Student: This site on the Rap1a immunity protein domain-containing protein from Rhizobium mixes glycine-rich helix surface and hydrophobic side chains with charges and backbone groups. How does a minibinder cover the greasy parts while satisfying the polar ones?

The target is: MKRPAVLRFVLPLLALFSSTTAHADPAFMTGNKLFEYCQTNRLFVVGYMMGVVDKGLYDSSAADYGLTREPDSRELKVIGTFVRTNRCVPDGATSGQMVDVICKWLNEHPADRHKYGPTLINNAFAEVWPCE

The starting binder is: MLSKLTLREILKIFKNFKNDFQHFKRLKSVFKNEKLEEYLTKSLKELEKLFKKYLPDDPLGFYMIGYMHYFVYQYQKFRRFRKKS

Co-folded model of the target and the binder:
């Protein structure tokens, strides 16, 4: 499946971005950029999303294990509260389904696309898969 | 060309967090380290350079960026909470 017209128009936009501070702000990977990849290279959204999800799960598991070892630790209880997410992705959900949820959410919320990528992914999943 | 030292350093950070389940004390240390945001921002800067130059079409590069972005996101939220308490 070829998209030559999209590729031709994308190249001038990338040249414009070469004049910005690409490394200074997580804003480089915003909802606008993720939404662009939703339309052009969905595997990039899969990769980015899996990194976000894996980090969240890893931190939650480490905090939970830490509390089994130090159940009276106020510090670990506080840390656990901050690493726990309000998104409960079903065990049977595929990466493709998860990306569909993200890309649909981005399509429906254009006003939020300037926001930080992990924030938007978290919002999309929490909306469709709240933990309670 | 990837800098072997820069890639090795990023992979070391990544490996340490994937092993935190066995080492929950490192998780406590991570959230106490006031210089961690500076270190993570520097690491993201290096990752973006490598990504732009060598891995523009590789989902694994995007995976690393997503992982590190979420880490910065969670760290910033934790700092904001600590300021209020």
């Amino acid at each position: 499946m070829k998209r030559p017209a999209v590729l031709r128009f994308v190249l001038p936009l990338l040249a414009l971005f070469s004049s910005t501070t690409a490394h200074a702000d997580p804003a480089f990977m915003t909802g606008n950029k993720l939404f662009e990849y939703c339309q052009t290279n969905r595997l990039f959204v899969v990769g980015y999303m899996m990194g976000v999800v894996d980090k969240g799960l890893y931190d939650s598991s480490a905090a939970d294990y830490g509390l089994t070892r130090e159940p009276d630790s106020r510090e670990l209880k506080v840390i656990g509260t901050f690493v726990r997410t309000n998104r409960c992705v079903p065990d049977g959900a595929t990466s493709g389904q998860m990306v569909d949820v993200i890309c649909k959410w981005l399509n429906e919320h254009p006003a939020d696309r300037h926001k930080y990528g992990p924030t938007l992914i978290n919002n999309a999943f929490a909306e469709v898969w709240p933990c309670e | 060309m990837l800098s072997k030292l820069t890639l090795r350093e990023i992979l070391k950070i990544f490996k340490n967090f994937k092993n935190d389940f066995q080492h929950f004390k490192r998780l406590k240390s991570v959230f106490k380290n006031e210089k961690l945001e500076e270190y993570l921002t520097k690491s993201l800067k290096e990752l973006e350079k490598l990504f732009k130059k060598y891995l523009p079409d590789d989902p694994l590069g995007f995976y690393m960026i997503g992982y590190m972005h979420y880490f910065v996101y969670q760290y910033q939220k934790f700092r904001r909470f600590r300021k209020k308490s």

Tutor: We can compare each candidate with the incumbent, the best design so far, on which its mutations are made. All structures and outcomes here are computed predictions, untested by experiment.

Student: Binder N19 has no stable contact, while K28 forms a salt bridge with target E70 and touches E75 and L76. Following N19Q and K28R, how does predicted binding compare?

Tutor: It is predicted to be comparable, so the incumbent stays. Q19 remains uninvolved, and R28 bridges to both target E70 and E75. Either positive side chain seems adequate here.

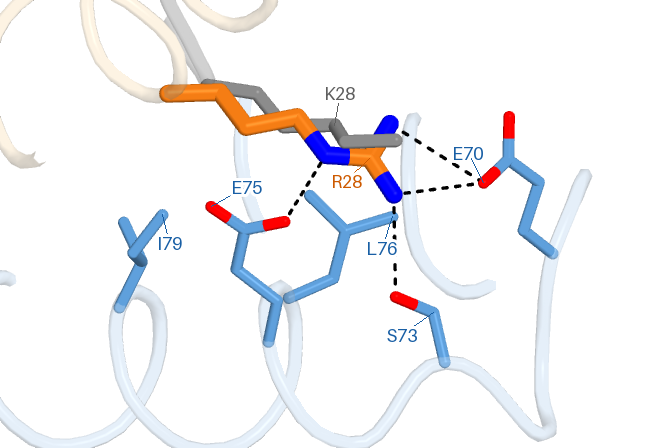
K28R near target E70, E75 and L76, with the old side chain gray, the new one orange and target residues blue. Here and below, any dashes link polar atoms that lie close in one sampled model; only those that persist from model to model count as bonds in the text.

Student: Binder F78 rests against target I79 and F82. Is F78Q a good idea or a bad one?

Tutor: A bad one; predicted binding drops. No reliable pose emerges, but polar glutamine probably suits this hydrophobic patch poorly. F78 stays.

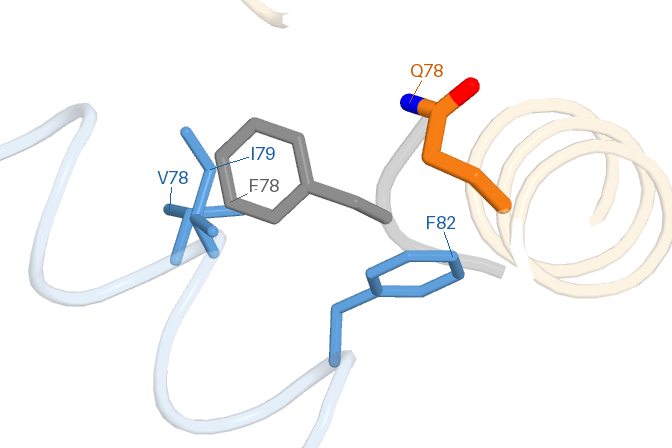
F78Q beside target V78, I79 and F82.

Student: Rate K18R, D20N, K45E and K77F as positive, negative or null. Binder K18 makes a backbone hydrogen bond to target Y58, D20 grazes target Y58 and A62, K77 grazes target F82, and K45 has no lasting contact.

Tutor: Negative for predicted affinity, so none is kept. The pose is uncertain, and the four effects cannot be separated.

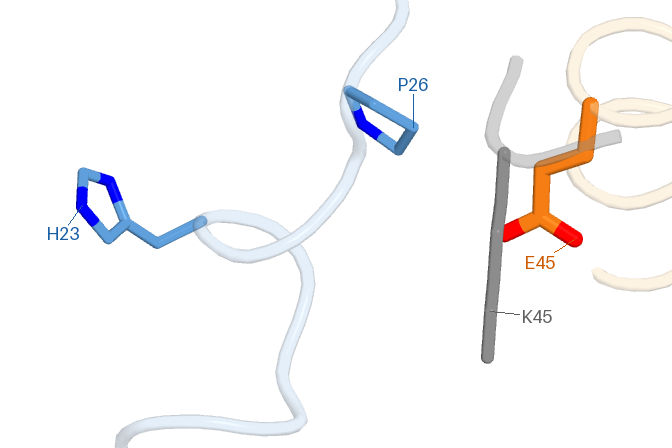
K45E with target H23 and P26.

Student: Binder I65 touches target Y48. How does I65T compare, paired with K45A at that noncontacting position?

Tutor: It is expected to bind worse than the incumbent, which stands. There is no dependable pose. Threonine may give target Y48 too little hydrophobic cover, though K45A could contribute.

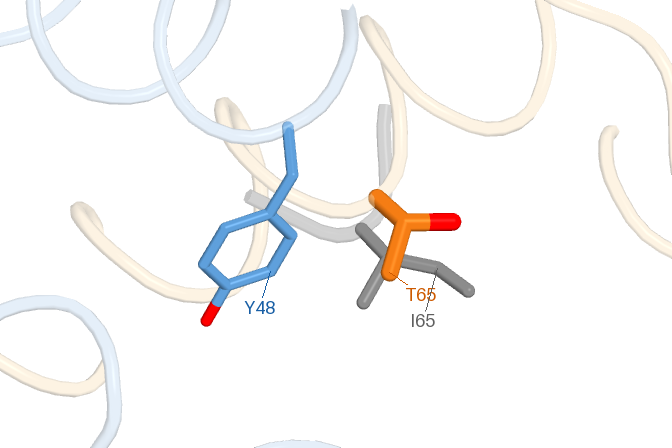
I65T beside target Y48.

Student: Binder Y63 lies over target G47, M50 and G51 and hydrogen-bonds to D54. Is Y63N a good idea?

Tutor: No, predicted binding falls sharply, and Y63 stays. The candidate has no clear placement. Glycines leave room for a broad ring against the helix, and asparagine is probably too short to cover them and reach target D54.

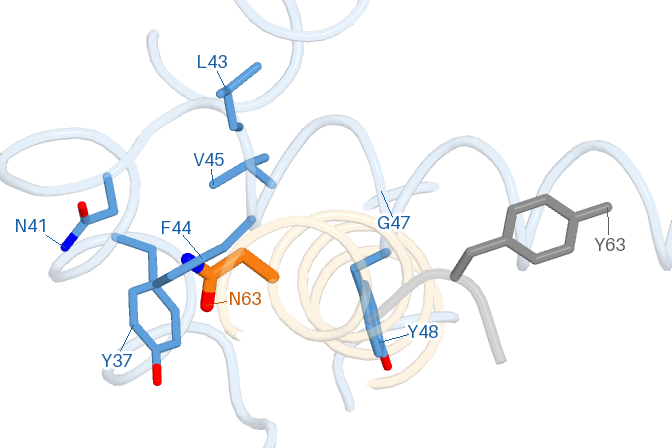
Y63N laid onto the earlier pose, near target F44, G47 and Y48.

Student: Binder D57 contacts target F44, and binder G66 just brushes target Y48, G51 and V52. How do you rate D57V with G66L?

Tutor: Strongly negative in the prediction, with no trustworthy pose, so both are dropped. Leucine may crowd a spot where glycine lets the helices approach closely, but losing the aspartate could also matter.

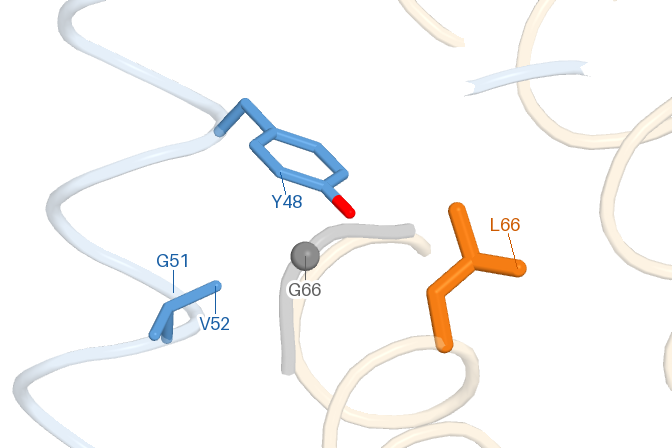
G66L laid onto the earlier pose, with target Y48, G51 and V52.

Student: What about K25M, K52N, H69E and Y73E? Binder K25 grazes target E70, and K52 has no regular partner. H69 touches target M29 and P118 and hydrogen-bonds to Y48, while Y73 rests on target P118 and T119.

Tutor: This candidate is predicted to bind better and becomes the incumbent, carrying all four. In a shifted pose, E69 keeps the bond to target Y48 and adds one to the M29 backbone. E73 bonds to the side chain and backbone of target T119. Both glutamates, along with binder L44 and V72, touch target F28, while M25 and N52 make no stable contact. Carboxylates accept hydrogen bonds well from backbone NH groups, which may explain the gain, though no mutation is isolated.

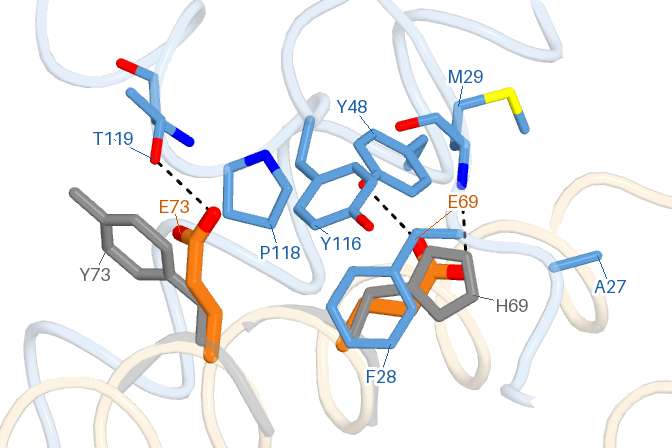
H69E and Y73E near target F28, M29, Y48 and T119, with the old binder laid onto the new pose.

Student: Are E69T, Y70K, E73S and F78L a good idea? Besides those bonded glutamates, they replace Y70, which touches target V52, K55, G56 and P118 and bonds to the V83 backbone, and F78, on target V78, I79 and F82.

Tutor: A bad idea; modelled binding drops steeply, and the incumbent stays. The pose moves, and T69, K70 and S73 make none of their predecessors' hydrogen bonds, while L78 no longer reaches target V78. These losses plausibly add up.

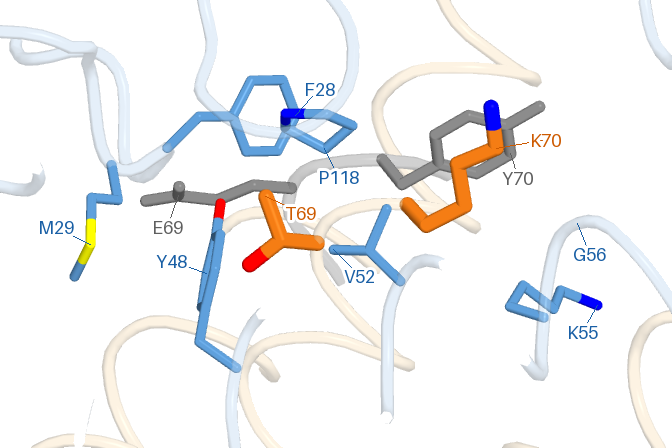
Y70K and E69T among target M29, Y48, V52, K55 and P118.

Student: Rate T41W with Y67D. Binder T41 has no steady partner, and Y67 lies against target G51, D54 and K55.

Tutor: Very negative for predicted affinity, so neither is kept. The pose is unresolved. Aspartate removes a ring and may be repelled by target D54, although the bulky tryptophan could share the blame.

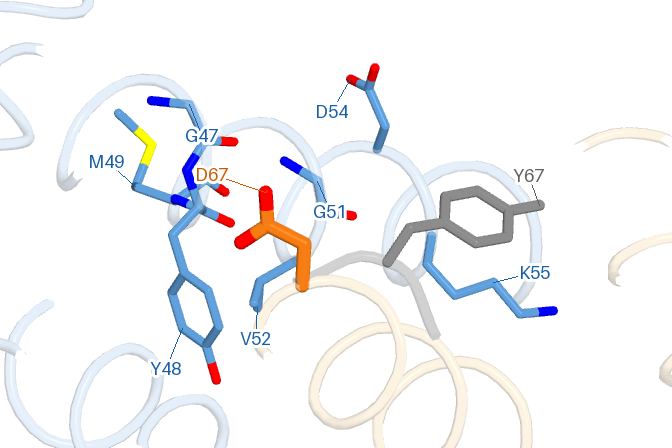
Y67D laid onto the earlier pose, near target G51, D54 and K55.

Student: Binder L2 makes no lasting contact, and Q74 hydrogen-bonds to the backbone of target F82. Following L2M and Q74V, how does the candidate compare?

Tutor: It is predicted to bind worse and is set aside. M2 stays uninvolved. V74 touches target V83, but its side chain cannot hydrogen-bond. The pose shifts, and binder K28 loses its salt bridge to target E70, so the glutamine may help hold the binder in register.

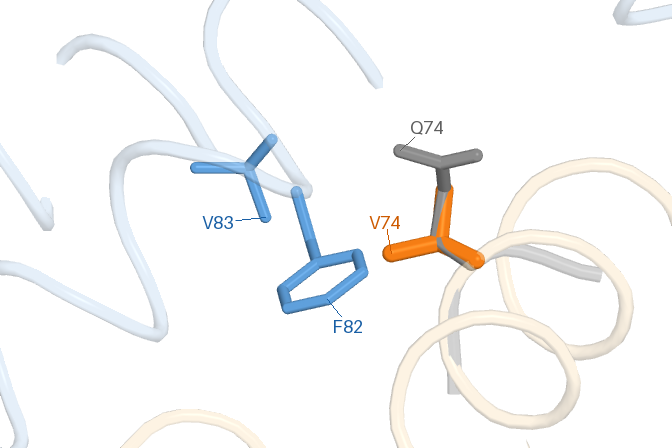
Q74V beside target F82 and V83.

Student: T41I changes that noncontacting threonine, and E69H restores histidine where glutamate bonds to target M29 and Y48. Good idea or bad?

Tutor: Bad; computed binding drops, and the incumbent holds. I41 finds no stable partner. H69 bonds to target Y48 but not to the M29 backbone, which supports a role for that bond without excluding an effect of T41I.

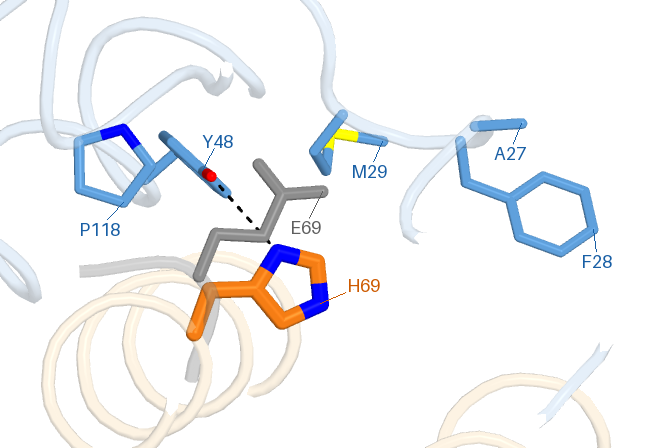
E69H near target F28, M29 and Y48.

Student: Binder E73 touches target F28 and P118 and bonds to the side chain and backbone of T119. How do you rate E73N?

Tutor: Positive for predicted affinity, and N73 joins the incumbent. It touches target P118 and bonds to T119, though no longer to its backbone. The contacts don't explain the gain; perhaps a shorter, neutral group costs less to withdraw from water.

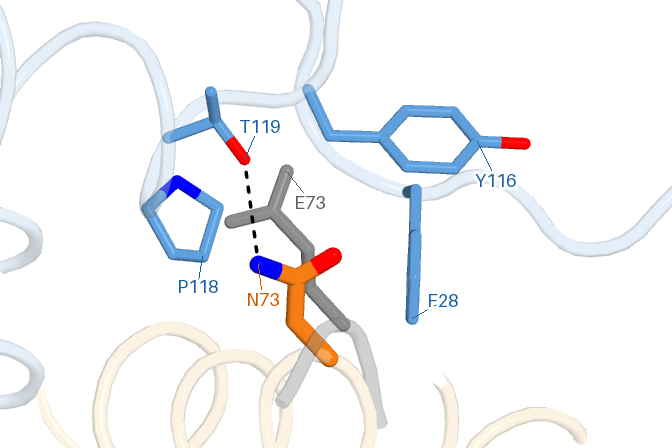
E73N with target F28, P118 and T119.

Student: How does Y63T with Q74E compare? Y63 covers target G47 and G51 and bonds to D54, and Q74 bonds to the target F82 backbone.

Tutor: It is expected to bind far worse, lacks a reliable pose and is discarded. Threonine, like asparagine, probably cannot replace the ring. Glutamate also lacks glutamine's hydrogen-bond donor, so both mutations may hurt.

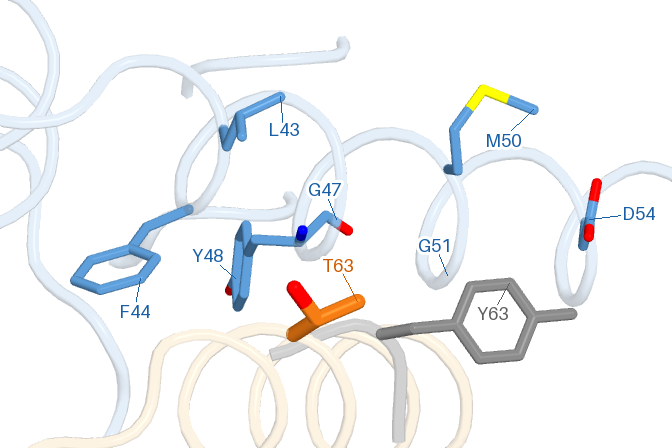
Y63T laid onto the earlier pose, near target G47, M50, G51 and D54.

Student: Binder R26 has no regular contact, while binder E48 touches target A27 and bonds to its backbone. Are R26F and E48V a good idea?

Tutor: A good idea; predicted affinity rises greatly, and both are carried forward. Neither new residue steadily touches the target. Elsewhere, binder I13 and F17 gain backbone hydrogen bonds to target K55 and Y58, respectively. The mutations may alter how the binder's own helices settle, but direct contacts don't explain the result.

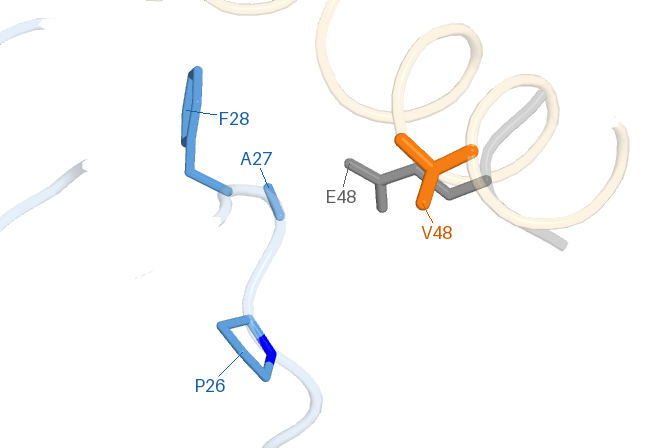
E48V near target P26, A27 and F28.

Student: Rate Y67W, which replaces the tyrosine lying on target G51, D54 and K55.

Tutor: Strongly negative in the prediction, so Y67 stays. W67 still touches target G51 and K55 but loses D54. The pose shifts, and the backbone bonds from binder I13 and F17 disappear. Aromatic character alone seems insufficient, and tyrosine's size and shape probably matter.

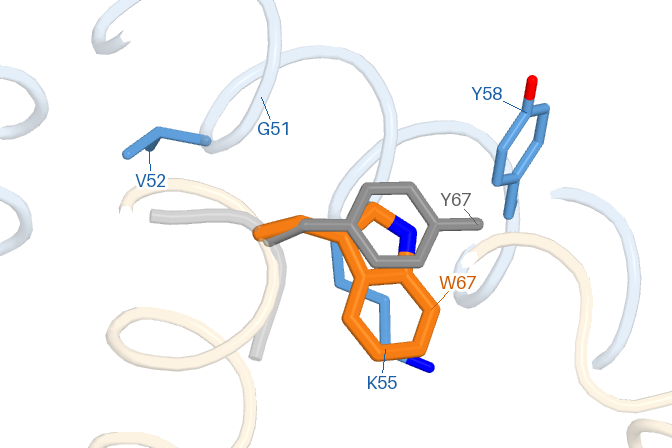
Y67W near target G51, K55 and Y58, with the old binder laid onto the new pose.

Student: Binder Y70 now touches target V52, K55, G56 and T85 and bonds to the V83 and R84 backbone. N73 touches target F28 and P118 and bonds to T119. How does Y70D with N73E compare?

Tutor: It is predicted to bind far worse, with no clear pose, and the incumbent stays. Glutamate at 73 is less favored but workable in an earlier incumbent, so I suspect mainly the loss of the Y70 ring and hydroxyl.

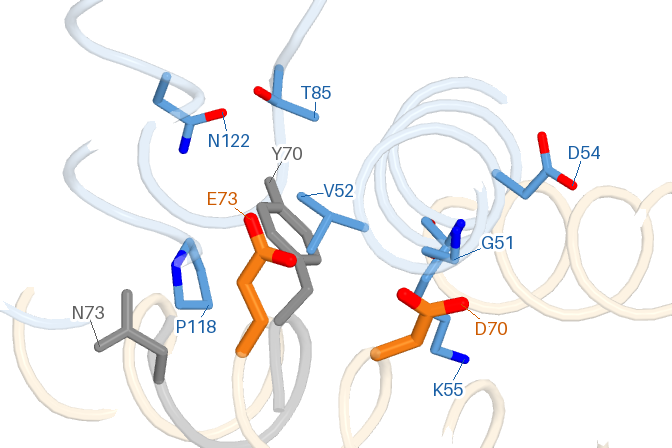
Y70D and N73E laid onto the earlier pose, near target V52, K55, T85 and P118.

Student: Which design is best overall?

Tutor: The one carrying K25M, R26F, E48V, K52N, H69E and Y73N. It has a confidently modelled interface and is predicted to bind far better than the start.

Its sequence is: MLSKLTLREILKIFKNFKNDFQHFMFLKSVFKNEKLEEYLTKSLKELVKLFNKYLPDDPLGFYMIGYMEYFVNQYQKFRRFRKKS

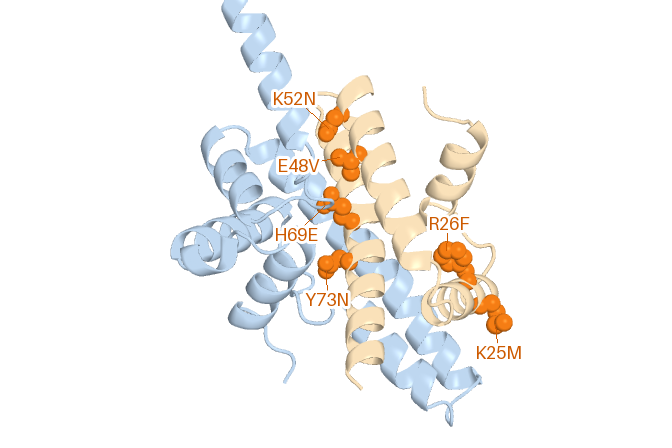
The final complex, with the target pale blue, the binder pale orange and side chains that differ from the start as orange spheres.

Student: So what does this target want from a binder?

Tutor: The predictions favor an aromatic face on the binder's fourth helix: tyrosines at 63, 67 and 70 along the target's glycine-rich helix, and phenylalanine at 78 against target I79 and F82. Single mutations support 63, 67 and 78 directly. Binder F62 also lies against target Y37, F44 and Y48, though no candidate varies it.

Around that face, they favor well-placed hydrogen bonds: glutamate at 69 for target M29 and Y48, asparagine at 73 for target T119, and probably glutamine at 74 for the target F82 backbone. Lysine or arginine serves at 28, near target E70. Binder F26 and V48 are favored as a pair, apparently indirectly.

The predictions argue against swapping the central aromatics for small polar or charged residues, or enlarging 67 to tryptophan. More tentatively, since these mutations have companions, they disfavor polarity at binder 65 and bulk at 66.